The target was a phage head-tail joining family protein from Eubacteriales.

Target sequence: MNSRELNEKIVIQELKVILDAGREQKTYIDKYRVRAKKKTVSTKEFISNNSNFTSLTLKFIIRKRDINSDYFVLYKNDIFNIKHVHEFEDGLHIELTVEKVS

Starting minibinder sequence: MSEEERRRRAARELAMYERIIDEALARGGAEGVMMELQRYGKEMSRMPQDLLEPFKERILAKLDAAEAAEKAAEQHQ

Here is the predicted structure of the unmutated complex.
């Protein structure tokens, strides 16, 4: 993979849930700001990963970071759940499979 | 409308979508199916989950069967 393929910008975020006046409030905290290659998913993958067919599912390839499925991705003002993190054999890149939070 | 009537309507609509998907699979394979899922996804997302999950399993099975048939045909070449 060459650096020109990493042409998208994403932000990896942590979700913090706090109580404010007895109500839960969600706050997303930035952890990494990275370049990514955006990929489409296969039809079988779309069906398997999309519980209701309305959620946008994408893949992002980035340089390896300490990221797991408890984190989120901010992309073009939309928040995505990380469903899966796959490490490439090169040990230098990971692939995030993400689903838009509805 | 009663819950029973809503479920019967949902079942009929899913049967219609399944026919559309069968035709799309025959014409354009997995890519054709993706186009229809994206086209009708919002409507399908409103279906009861106990009807939608078996529907999804059937679509996955159709995709698997199409792949198997394609591989069998290649072995005869």
């Amino acid at each position: 993979m060459n650096s020109r393929e990493l042409n998208e910008k994403i932000v990896i975020q942590e979700l913090k849930v706090i109580l404010d006046a007895g109500r839960e409030q969600k706050t997303y905290i930035d952890k990494y700001r990275v370049r990514a290659k955006k990929k489409t998913v296969s039809t079988k993958e779309f069906i398997s990963n999309n519980s209701n067919f309305t959620s946008l599912t994408l893949k992002f390839i980035i340089r390896k970071r300490d990221i797991n499925s408890d984190y989120f991705v901010l992309y073009k003002n939309d928040i995505f759940n990380i469903k899966h993190v796959h490490e490439f054999e090169d040990g230098l890149h990971i692939e995030l499979t993400v689903e838009k939070v509805s | 409308m009663s819950e029973e009537e809503r479920r019967r309507r949902a079942a009929r609509e899913l049967a219609m979508y399944e026919r559309i998907i069968d035709e799309a699979l025959a014409r354009g394979g997995a890519e054709g199916v993706m186009m229809e899922l994206q086209r009708y996804g919002k409507e399908m997302s409103r279906m009861p989950q106990d009807l939608l999950e078996p529907f999804k399993e059937r679509i996955l099975a159709k995709l698997d069967a199409a792949e198997a048939a394609e591989k069998a045909a290649e072995q005869h070449q």

All structures and outcomes here were computed, and none was checked by experiment.

The first step made the substitutions A30S and Q38I in binder helix 2, and the calculation favored them. The starting design had no reliable placement on the target. In the variant, the backbone of Ser30 hydrogen-bonded to target Thr43, while Ile38 rested against target Leu58, Phe80 and Lys100. A branched hydrocarbon probably suited this largely nonpolar patch better than an amide, although neither change was tested alone. The variant became the parent, the best design so far and the basis for further substitutions.

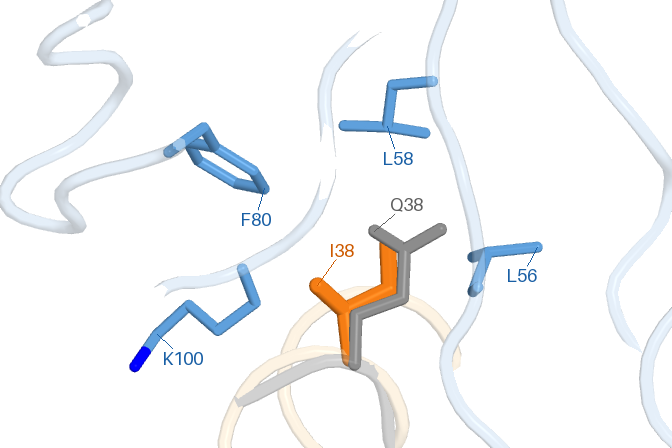
Q38I near target Leu58, Phe80 and Lys100, with the old binder overlaid on the new pose, the old side chain gray, the new one orange and target residues blue. Each close-up shows one of several predicted models, with close polar atoms joined by dashes; the description keeps to bonds found in a majority of the models.

The combination of L37V, R39D and G41L was strongly disfavored. In the parent, Leu37 lay against target Phe46, Ile47 and Phe53, Arg39 formed a salt bridge with target Asp78, and Gly41 grazed target Phe53. The variant could not be placed with confidence. Valine may have been too short for the hydrophobic patch, and aspartate would have faced a like charge. The parent was kept.

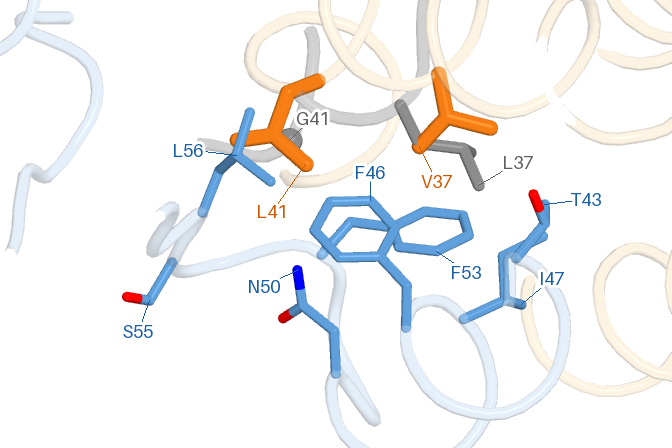
L37V and G41L beside target Phe46, Ile47 and Phe53.

Next came S30Y, K42S and Q49L, together predicted to be damaging. Binder Ser30 and Lys42 had hydrogen-bonded to target Thr43 and Ser102, respectively, and Gln49 had lightly touched target Asn52. No dependable complex emerged. Tyrosine may have been too bulky where the binder backbone approached the target, but the cause could not be isolated.

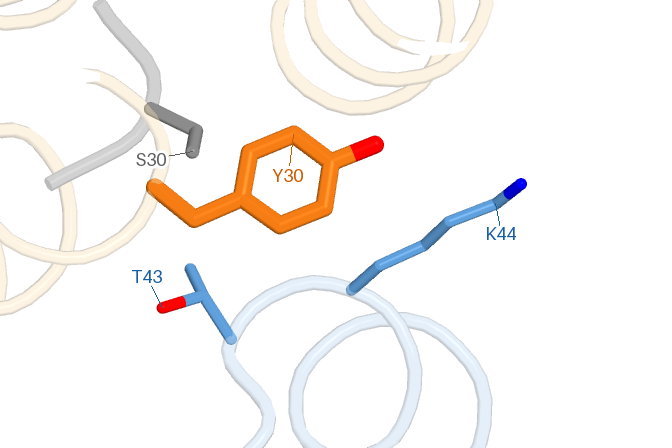
S30Y beside target Thr43 and Lys44.

With M34Y, M35W and S45H, the design was disfavored by the calculation. The parent's Met34 had contacted target Thr43 and Phe46, its Met35 had met target Tyr75, and its Ser45 had skimmed the target loop from Asn52 to Thr54. The variant had no convincing binding mode, perhaps because rigid rings could not fit where flexible or small side chains had.

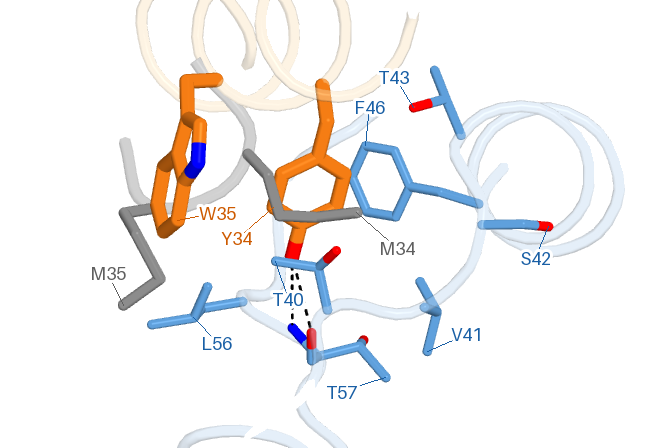
M34Y and M35W near target Thr43, Phe46 and Leu56.

The single substitution M34P was predicted to be advantageous. Binder Pro34 kept the contacts with target Thr43 and Phe46 and added Leu56. Nearby, binder Ser30 gained packing against target Thr43 and binder Met35 against target Leu56, while binder Ile38 lost target Leu58 and Phe80. Proline usually disrupts helices, but it is better tolerated near their beginnings, and its compact ring may have let helix 2 settle differently. This variant became the parent.

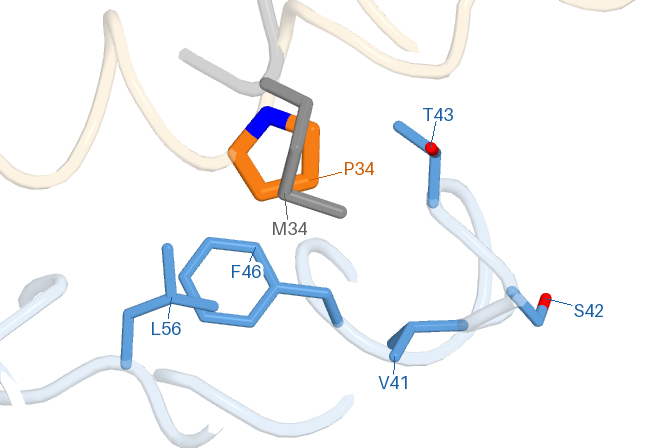
M34P among target Thr43, Phe46 and Leu56.

A step combining S30Y, M35Y and K56R was predicted to be highly damaging. Binder Ser30 had sat against target Thr43, binder Met35 among target Leu56, Tyr75, Asp78 and Phe80, and Lys56 of binder helix 3 against target Ile47 and Phe53. No reliable placement remained. Crowding by the tyrosines was plausible, given the earlier results with aromatic residues at both positions.

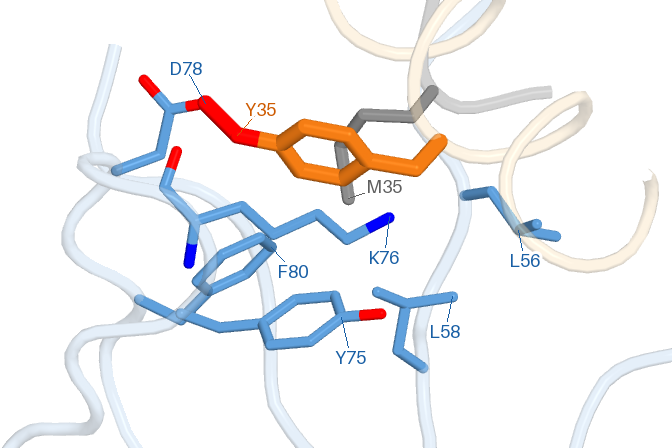
M35Y near target Leu56, Tyr75, Asp78 and Phe80.

The substitutions S30N, M35L and G41Q were disfavored. Binder Asn30 kept the backbone hydrogen bond to target Thr43 but lost the packing there. Binder Leu35 touched only target Tyr75 and Lys76, giving up methionine's broader reach. Binder Gln41 lay against target Phe53 and Leu56 and hydrogen-bonded to the latter's backbone, where glycine had made only glancing contact. These additions apparently did not offset the losses, and the parent stood.

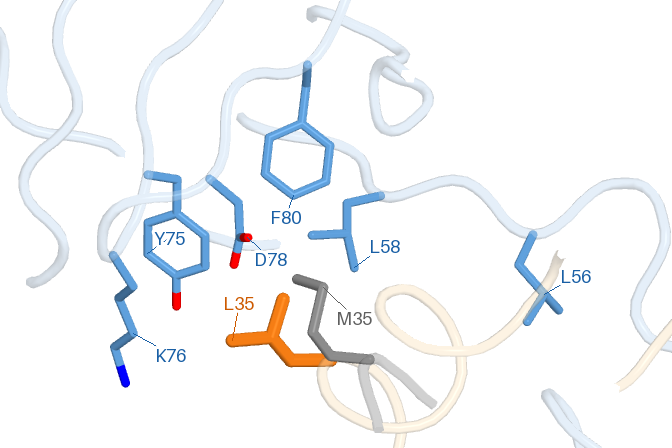
M35L near target Leu56, Tyr75, Lys76 and Phe80.

When E31D, P34L and R39H were introduced together, the calculation favored the result. Binder Glu31 had paired with target Lys38 but lay close to the like charge of target Glu8. The shorter Asp31 avoided that approach and formed salt bridges with target Lys38 and Lys76. Binder Leu34 kept target Thr43 and Phe46 while exchanging Leu56 for Thr40. Binder His39 replaced the salt bridge to target Asp78 with a hydrogen bond and packing, and its backbone bonded to target Lys100. Binder Ile38 also gained target Phe46, Leu58 and Phe80. Better charge matching and nonpolar packing may both have contributed, and all three substitutions were carried forward.

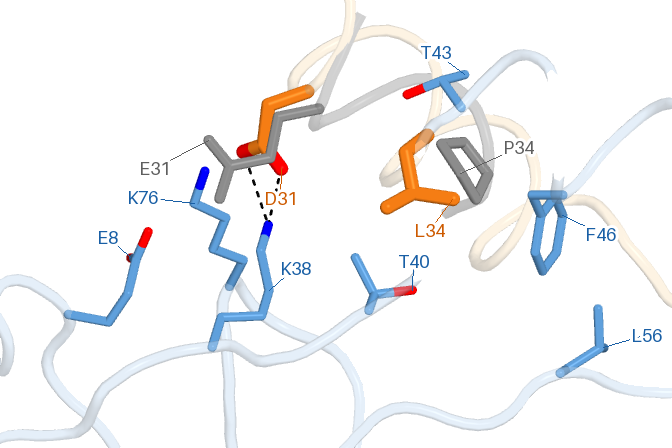
P34L and E31D with target Glu8, Lys38, Thr40, Phe46 and Lys76.

The set K42M, M44L and M47I was predicted to be advantageous. Contacts at the altered binder positions did not explain why: residue 42 still met target Ser102, residue 44 still met target Phe53, and loop residue 47 had no persistent partner. Binder helix 3 did change, with Gln49 trading a hydrogen bond to target Asn52 for one to the backbone of Ser51. Binder Lys56 also bonded to the backbone of target Ile47, and binder Leu52 reached target Asn52. The benefit may therefore have been indirect. This variant became the parent.

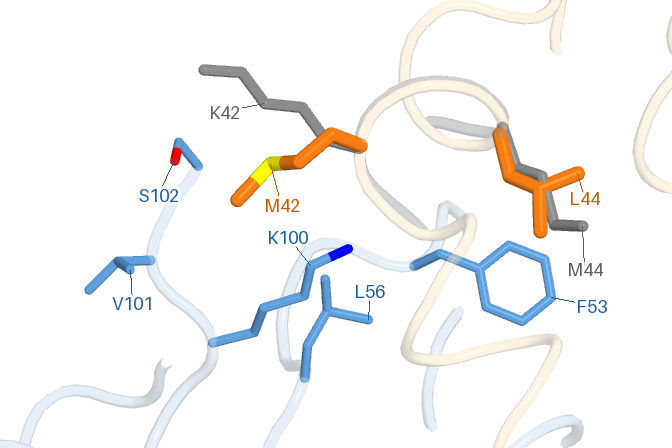
K42M and M44L near target Phe53 and Ser102.

In binder helix 3, L60Y and L63N were strongly disfavored. Leu60 had lain against target Lys44 and Ile47, and Leu63 against target Thr43 and Lys44. The variant lacked a trustworthy placement, suggesting that this face of the target helix suited aliphatic side chains better than a large ring paired with a polar amide.

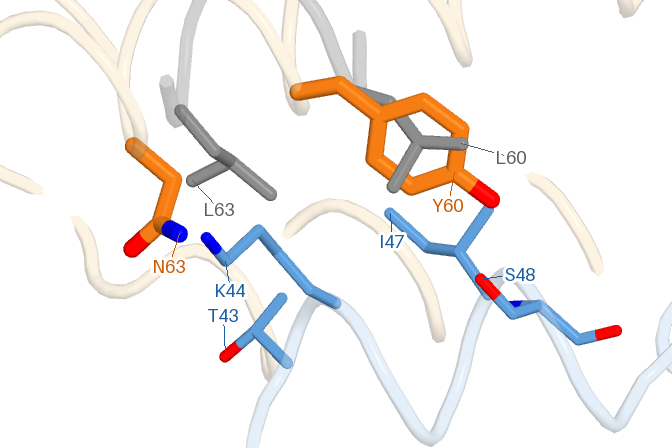
L60Y and L63N overlaid on the parent's pose, beside target Thr43, Lys44 and Ile47.

Pairing G41M with L60Y was predicted to be severely damaging. Unlike glycine, binder Met41 pressed against target Phe46, Phe53, Ser55 and Lys100. However, binder Ile38 lost target Phe46 and Leu58, and binder Tyr60 kept target Lys44 but lost Ile47. Filling the space at position 41 may have displaced more useful packing, though the tyrosine could also have been responsible.

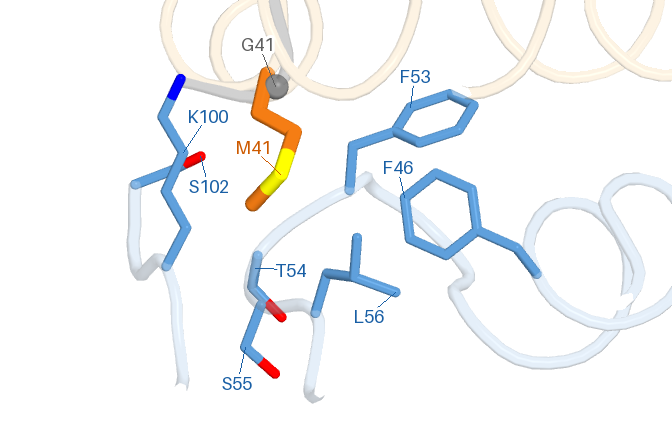
G41M among target Phe46, Phe53, Ser55 and Lys100.

The step comprising L37V, I38N and E67Q was heavily disfavored by the calculation. Binder Leu37 and Ile38 had together covered target Phe46, Ile47, Phe53, Leu58 and Phe80, while binder Glu67 had formed a salt bridge with target Lys44. No credible complex was found. Shrinking one hydrophobic residue, making its neighbor polar and removing a charge probably weakened the modelled interface along both helices.

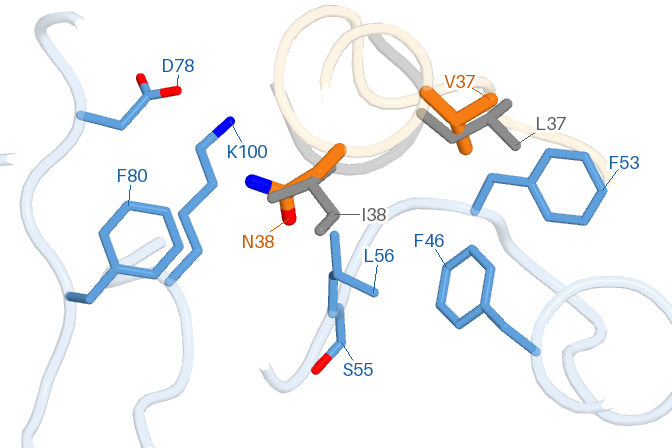
I38N and L37V near target Phe46, Phe53, Phe80 and Lys100.

For V33S, L34Q and E67W, the predicted damage was large. In the parent, Val33 touched target Thr43, Leu34 fitted against target Thr40, Thr43 and Phe46, and Glu67 paired with target Lys44. The variant's position was uncertain. Serine and glutamine were presumably poor replacements for nonpolar surface, and tryptophan could not supply a salt bridge.

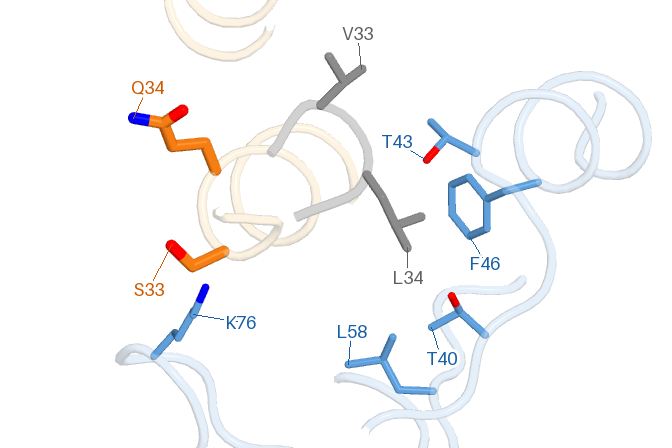
L34Q and V33S overlaid on the parent's pose, near target Thr40, Thr43 and Phe46.

Taken together, M35E, L37W and H39N were strongly disfavored. Binder Met35 had contacted target Leu58 and Tyr75, binder Leu37 the patch around target Phe46, and binder His39 target Asp78 and Lys100. The calculation gave no secure arrangement. A charge in a nonpolar site and an oversized ring at position 37 were both possible causes.

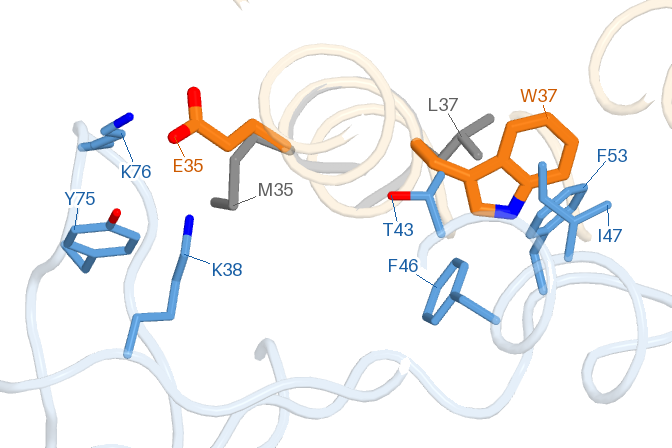
L37W and M35E overlaid on the parent's pose, near target Phe46, Ile47, Phe53 and Tyr75.

On its own, S45N was disfavored. Binder Ser45 had only brushed target Asn52, Phe53 and Thr54, whereas asparagine hydrogen-bonded to Asn52, Thr54 and the backbone of Phe53. These added contacts did not account for the outcome. One possibility was that they failed to repay the cost of removing polar groups from water.

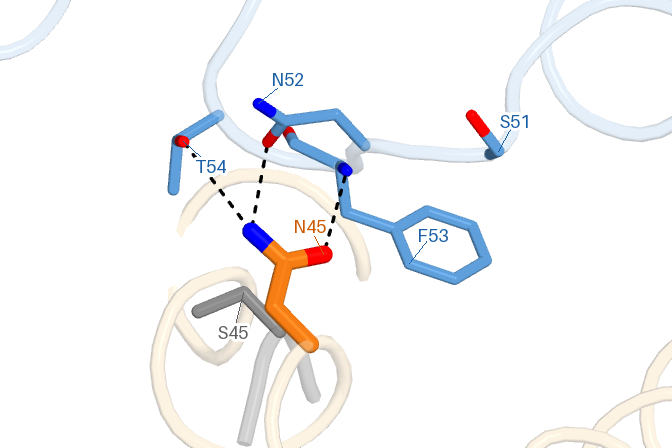
S45N beside target Asn52, Phe53 and Thr54.

The pair I38R and Q49E was predicted to be very damaging. Binder Ile38 had nestled among target Phe46, Leu58, Phe80 and Lys100, and binder Gln49 had bonded to the backbone of target Ser51. The variant could not be positioned reliably, possibly because arginine brought a positive charge into a hydrophobic site bordered by lysine.

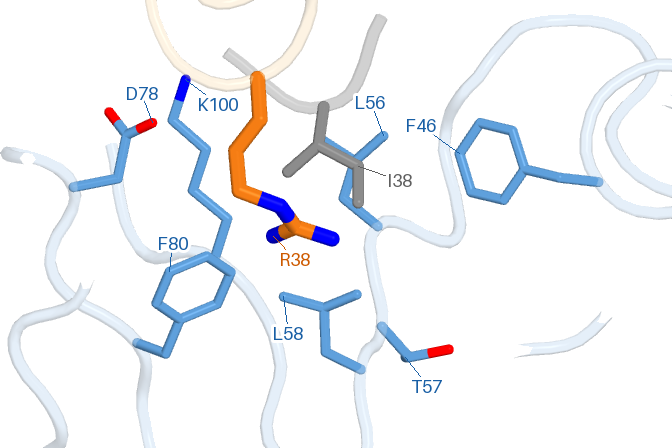
I38R overlaid on the parent's pose, among target Phe46, Leu58, Phe80 and Lys100.

The best design overall carried A30S, E31D, M34L, Q38I, R39H, K42M, M44L and M47I. The calculation strongly favored it over the start and predicted its interface with confidence.

Final sequence: MSEEERRRRAARELAMYERIIDEALARGGSDGVLMELIHYGMELSRIPQDLLEPFKERILAKLDAAEAAEKAAEQHQ

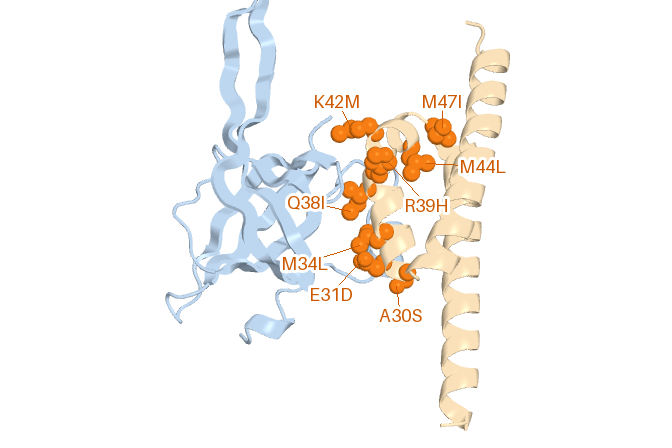
The final complex, with the target pale blue, the binder pale orange and side chains that differ from the start as orange spheres.

For this target, the predictions favored a binder with an aliphatic face on helix 2. Leu34, Leu37, Ile38 and Leu44 covered target Phe46, Ile47, Phe53, Leu58 and Phe80, with Met35 reaching target Tyr75 and Val33 meeting target Thr43. On binder helix 3, Ile59, Leu60 and Leu63 extended this face along the target helix. Around it, the preferred design had matched polar partners: Asp31 for target Lys38, His39 for target Asp78, Asp64 and Glu67 for target Lys44, and Gln49 and Lys56 for the target backbone around Ser51.

The predictions also favored small residues at binder positions 30, 41 and 45, even where larger ones added contacts. They disfavored designs with aromatic rings at 30, 34, 35, 37 or 60, polar or charged replacements within the aliphatic face, or loss of the acid at 67. Because most substitutions were made in groups, these preferences were largely inferred, and only M34P and S45N were assessed alone.